# Mutating a minibinder against Mini-circle protein

The target is Mini-circle protein: MSTMTNTGTDTREKEVLLSALEGTRRHVLTALEGLTDEQLRQPKLPSGWHALGLVQHLTLSDERYWFRCVMGGESTDYFPEGPNAEWQVDPEEPAADVIRRYQEECRRSDELIAATSLDAPPKAPDPTWAEWNMSYPDLRSVIMHVITETAAHAGHMDATRELIDGHQWVVL

The starting minibinder is: GRRIEELTFEERQEILRQFKELLDETGNIKLVVDILSEKFDIEKDDLKELLKNNVAGMPFIIPKYRQ

Every structure and every change in binding described here is a prediction, not a measurement.

## Helix 4 and the contacts around target W132

Carrying F60->D, the binder is predicted to attach to the target less firmly. In the parent sequence, F60 sits on helix 4 and rests against target S61, Y65 and F79. The aspartate hydrogen-bonds to target W66 and H145 instead, but brings a negative charge close to target D62 and E149. Binder P59 also loses its hold on target W129. Repulsion and lost aromatic packing probably outweigh the new bonds.

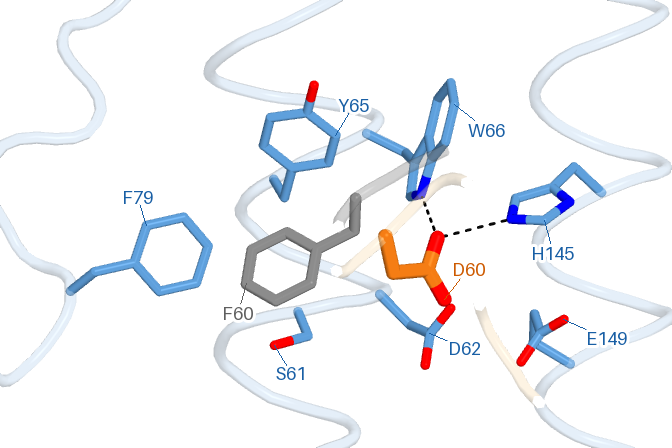
F60->D near target Y65, W66, D62 and E149, with the old side chain gray, the new one orange and target residues blue. Throughout, dashed lines are the polar contacts of just the one model drawn; a bond that most other predictions lack is treated as absent in the text.

The next mutant pairs K48->L with I62->V. Predicted outcome: loss of affinity. Binder K48, on helix 3, lies against target W132, while I62, on helix 4, meets target W132 and M134. The mutant cannot be placed on the target with confidence, so there are no new contacts to explain the loss or to separate the mutations.

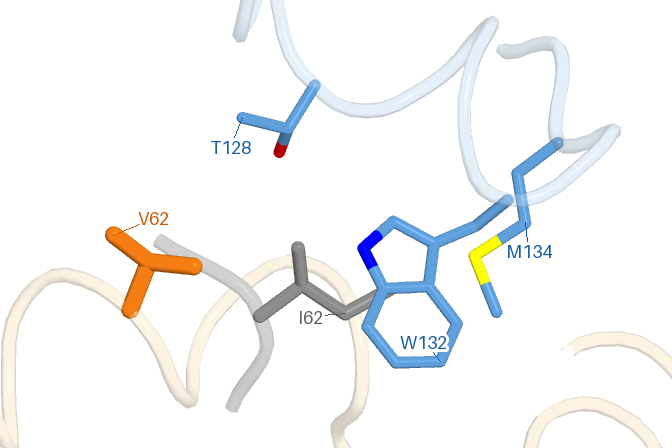
I62->V with target T128, W132 and M134.

All told, the K48->V plus F60->Y mutant is expected to bind more weakly. It alters both a contact with target W132 and the ring that meets target S61, Y65 and F79. Again the modelled complex is too uncertain to interpret, and either mutation could be responsible.

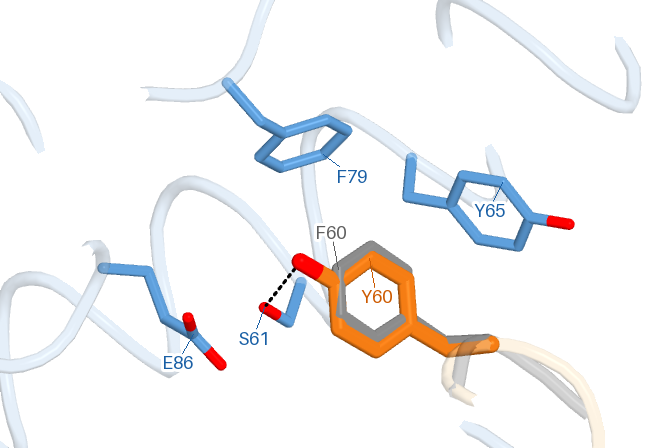
F60->Y with target S61, Y65, F79 and E86.

In terms of predicted binding, I29->V with K52->R leaves the binder on par with the parent sequence. The smaller valine on helix 2 still reaches target W132. On helix 3, K52 hydrogen-bonds to the backbone of target N133; arginine bonds to the backbone of target W132 instead and stays against M134. Both swaps keep the original chemistry, which may be why little changes. Neither is kept.

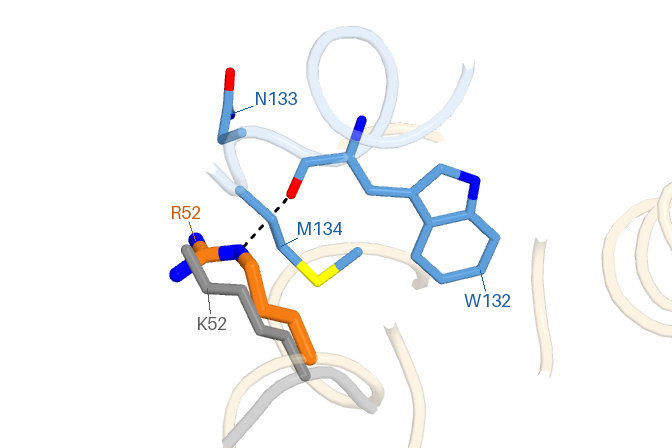
K52->R beside target W132, N133 and M134.

## Binder positions 56 to 63

For the modelled complex, L31->K with P59->A is an affinity-neutral change. Position 31, on helix 2, has no consistent target contact as either residue. P59, on helix 4, nestles among target W66, W129, M134, Y136 and H145. Alanine retains all of these except H145, along with the backbone hydrogen bond to W129. The parent sequence stays.

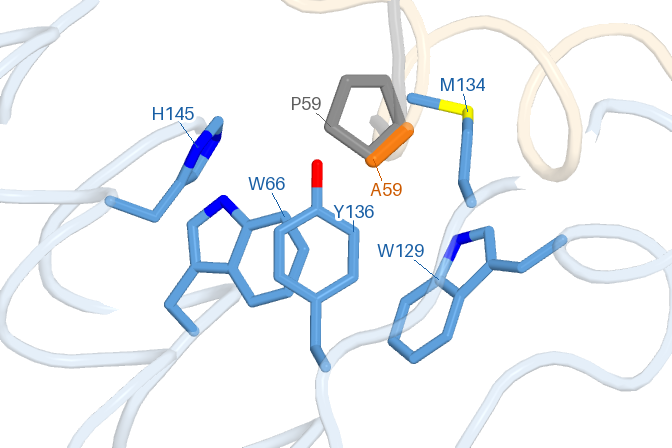
P59->A among target W66, W129, M134, Y136 and H145.

With P59->A alone, the binder is expected to attach about as firmly as before. The contacts match those of the previous mutant, so L31->K does not seem to be masking anything there. A small nonpolar side chain appears sufficient in this largely aromatic pocket, even without proline's rigid ring. With no gain, P59 remains.

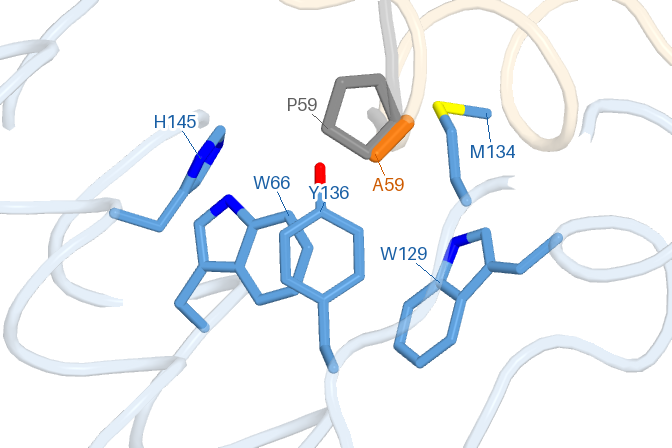
P59->A on its own, with target W66, W129, M134 and Y136.

Next come G57->H and F60->I together, and the prediction is a loss of affinity. Binder G57, in the loop before helix 4, only grazes target E149, whereas histidine hydrogen-bonds to target H57, E149 and H153. Isoleucine keeps the partners of F60, but binder M58 parts from target M134 and binder P59 from target H145. Losing the flat ring or glycine's backbone freedom could cost more than the new bonds repay, though the pair cannot tell us which.

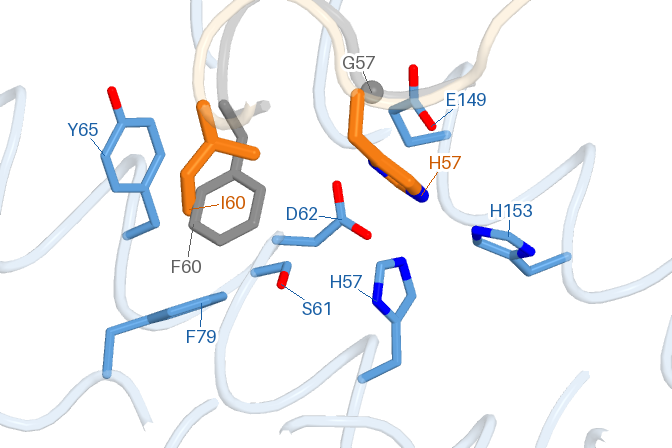
F60->I and G57->H with target H57, Y65, F79, E149 and H153.

Overall, the F60->M plus P63->A mutant is computed to bind much like the parent sequence, and it is not kept. Methionine holds on to target Y65 and F79 but not S61. At binder position 63, proline's contact with target D126 fades to a light brush against D126 and Y65, and binder P59 lets go of target W129. A flexible hydrophobic chain may cover much of phenylalanine's job, at least in this pairing.

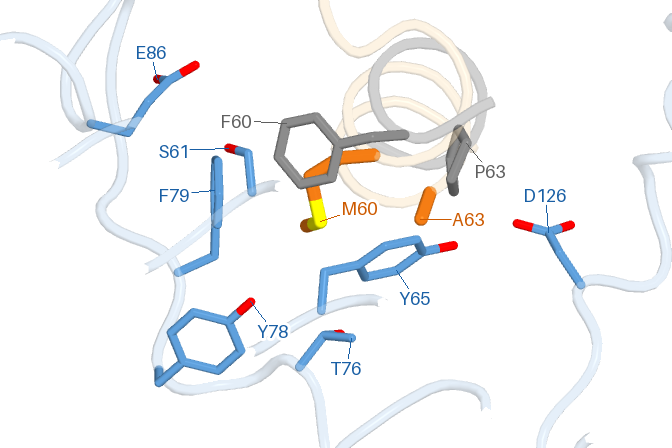
F60->M and P63->A with target S61, Y65, F79 and D126.

Combining G57->Y with M58->S makes the binder inferior to the parent sequence in predicted binding. Tyrosine reaches target H145, but serine gives up methionine's packing against target W132 and M134. The binder shifts on the target: its F60 now meets those same residues, and its P59 leaves target W66 and W129. Added bulk in the loop, a lost hydrophobic contact or both could drive the rearrangement.

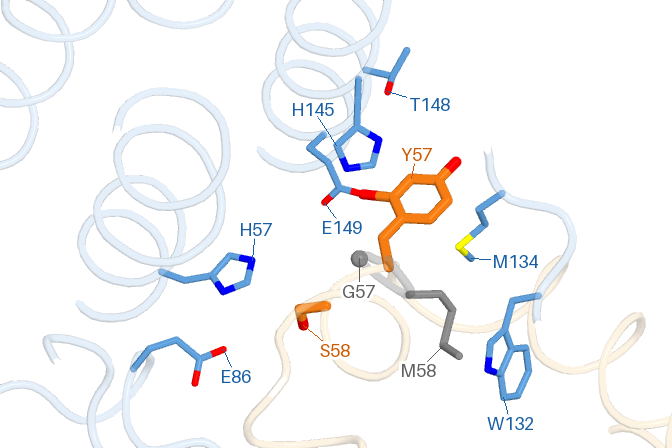
G57->Y and M58->S with target H57, W132, M134 and H145.

In the modelled complex, A56->D is an affinity-enhancing change, and this mutant becomes the parent sequence. The loop alanine hardly reaches target E149, while aspartate hydrogen-bonds to target H57 and H153. Binder P59 also gains a backbone bond to target Y65, though it loses target H145, and binder M58 loses target M134. Histidines are good partners for a carboxylate, which plausibly offsets the nearby negative charge of target E149. Unlike F60->D, this aspartate displaces no large packing side chain.

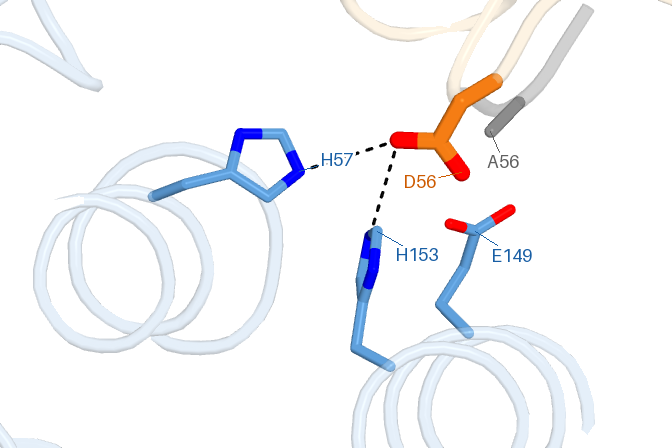
A56->D with target H57, E149 and H153.

## Helices 3 and 4 along the target's loops

Carrying K48->I, the binder is predicted to attach far less firmly than the new parent sequence. Isoleucine touches target W132 just as lysine does, so the local contacts do not explain the size of the drop. Elsewhere, binder D56 loses its bonds to target H57 and H153, and binder P59 its bond to target Y65. Perhaps the branched side chain changes how the binder sits, with the cost paid at a distance.

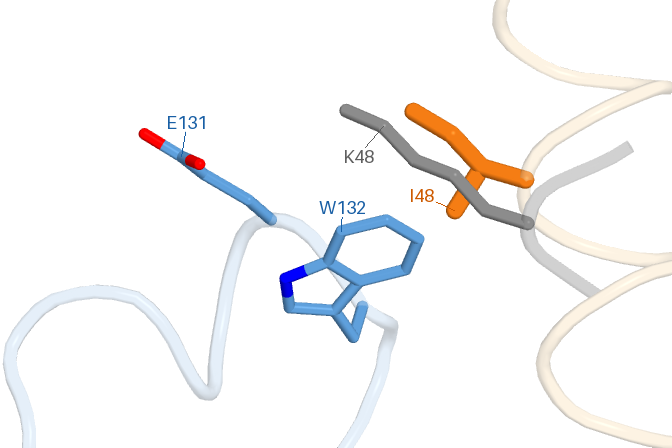
K48->I beside target E131 and W132.

For M58->F with P59->L, the predicted outcome is a large loss of affinity. Phenylalanine keeps methionine's contact with target W132 and adds M134. Leucine stays against target W66, M134 and Y136, but loses the packing on W129 and the backbone bonds to Y65 and W129. Binder P63 also comes off target D126. Since alanine is tolerated at position 59, crowding is a reasonable guess, though neither larger residue is tested alone.

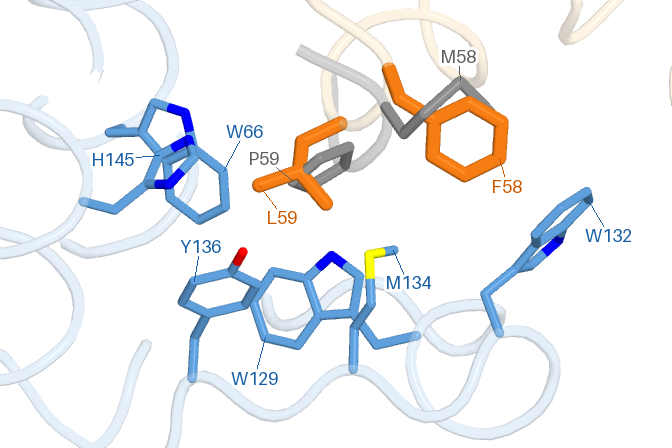
P59->L and M58->F among target W66, W129, W132, M134 and Y136.

Taken together, E49->N and K64->Y give a mutant expected to bind more weakly. Binder position 49 goes from no regular contact to skimming target N133. On helix 4, K64 lies along target F79 and forms a salt bridge with target E86; tyrosine preserves the packing but cannot supply the charge. Binder D56 also loses its histidine bonds, and binder P59 its bond to target W129. The missing salt bridge is a likely contributor.

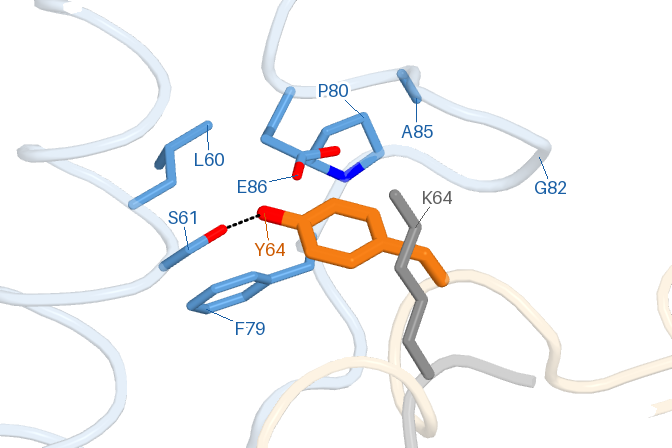
K64->Y with target F79, P80, G82 and E86.

As for predicted binding, K48->R with P63->A makes the binder superior to the parent sequence, and both are carried forward. Arginine keeps the contact with target W132 and adds a salt bridge to target E131. Alanine trades proline's contact with target D126 for target Y65 and F79. Binder F60 now reaches target E86, and binder K64 bonds to the backbone of target P80 and G82, while binder P59 releases target W129. Helix 4 seems to settle toward the target's F79 loop. P63->A also appears in an earlier neutral pair, but neither mutation is isolated, so the credit belongs to the combination.

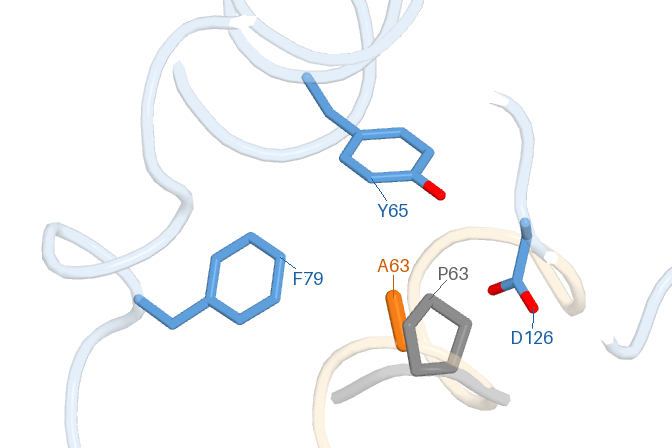
P63->A with target Y65, F79 and D126.

For the complex, D45->K with F60->Y is computed to enhance affinity, and both enter the parent sequence. On helix 3, D45 sits at the edge of contact with target E131, and lysine makes no lasting contact, so that swap may simply remove a mild repulsion. Tyrosine retains the ring's packing against target S61, Y65, F79 and E86 and adds a hydrogen bond to E86. That is an appealing explanation, though unproven. F60->Y is also part of the earlier losing pair with K48->V, a reminder that one poor combination does not rule out its members.

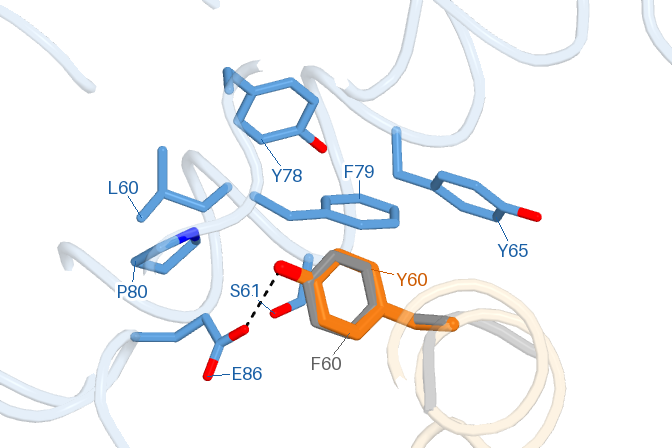
F60->Y among target S61, Y65, Y78, F79 and E86.

With A63->F, the binder is expected to hold the target less firmly. The ring keeps alanine's contacts with target Y65 and F79 and extends to T76. However, binder Y60 loses its bond to target E86, binder K64 leaves target F79, and binder K20, on helix 1, loses its bond to target N84. The extra bulk probably pushes better contacts out of place.

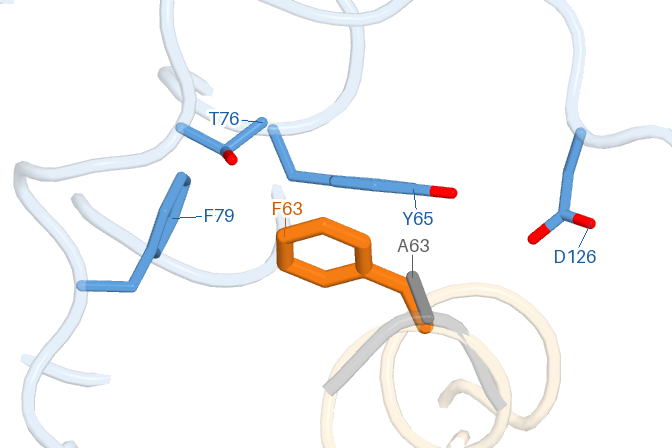
A63->F with target Y65, T76, F79 and D126.

Now take K52->Q with Y65->S, both on the binder. Predicted outcome: lower affinity. Glutamine still lies against target M134 but lacks lysine's hydrogen bond to the backbone of target N133. Binder Y65 only brushes target G82, P83 and N84, and serine has no stable contact there. The bond from binder K20 to target N84 goes too. Either mutation could account for the loss, and the parent sequence stands.

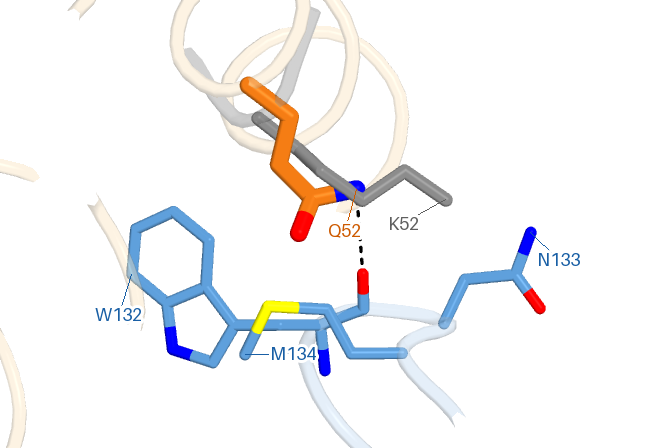
K52->Q beside target W132, N133 and M134.

## What the target wants at the interface

The best design carries D45->K, K48->R, A56->D, F60->Y and P63->A, and is predicted, with a confidently modelled interface, to bind far better than the start: GRRIEELTFEERQEILRQFKELLDETGNIKLVVDILSEKFDIEKKDLRELLKNNVDGMPYIIAKYRQ

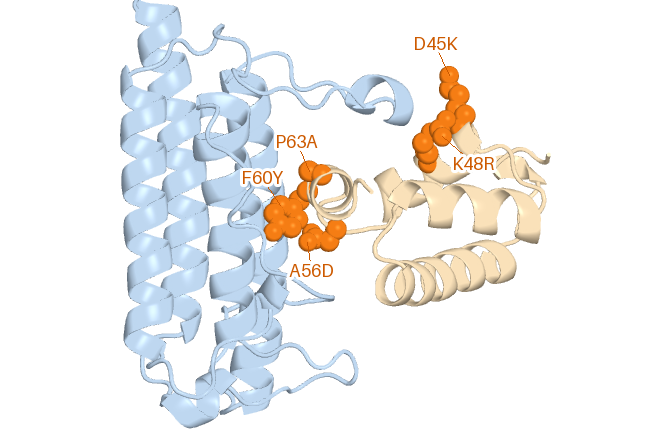
The whole final complex, with the target pale blue, the binder pale orange and side chains that differ from the start as orange spheres.

The predictions favor a hydrophobic cradle for target W132, built from binder I29, V33, L51, M58 and I62. At its rim they favor long, positively charged side chains: arginine at 48, reaching target E131, and lysine or possibly arginine at 52, bonding to the target backbone. In the binder's loop, aspartate at 56 suits target H57 and H153.

On helix 4, the favored pattern is a compact proline or alanine at 59, tyrosine at 60 against target Y65, F79 and E86, alanine at 63, and lysine at 64 to pair with target E86. Binder K20, D24 and R66 meet target N84, P83 and D126 respectively, but are never varied.

The predictions disfavor aspartate at 60, phenylalanine at 63 and especially isoleucine at 48. Mutants that put leucine or valine at 48, replace G57, change M58 or remove the charge at 52 or 64 also fare worse, although that evidence comes only from paired mutations. Throughout, a new contact is worth judging together with whatever it displaces elsewhere in the modelled interface.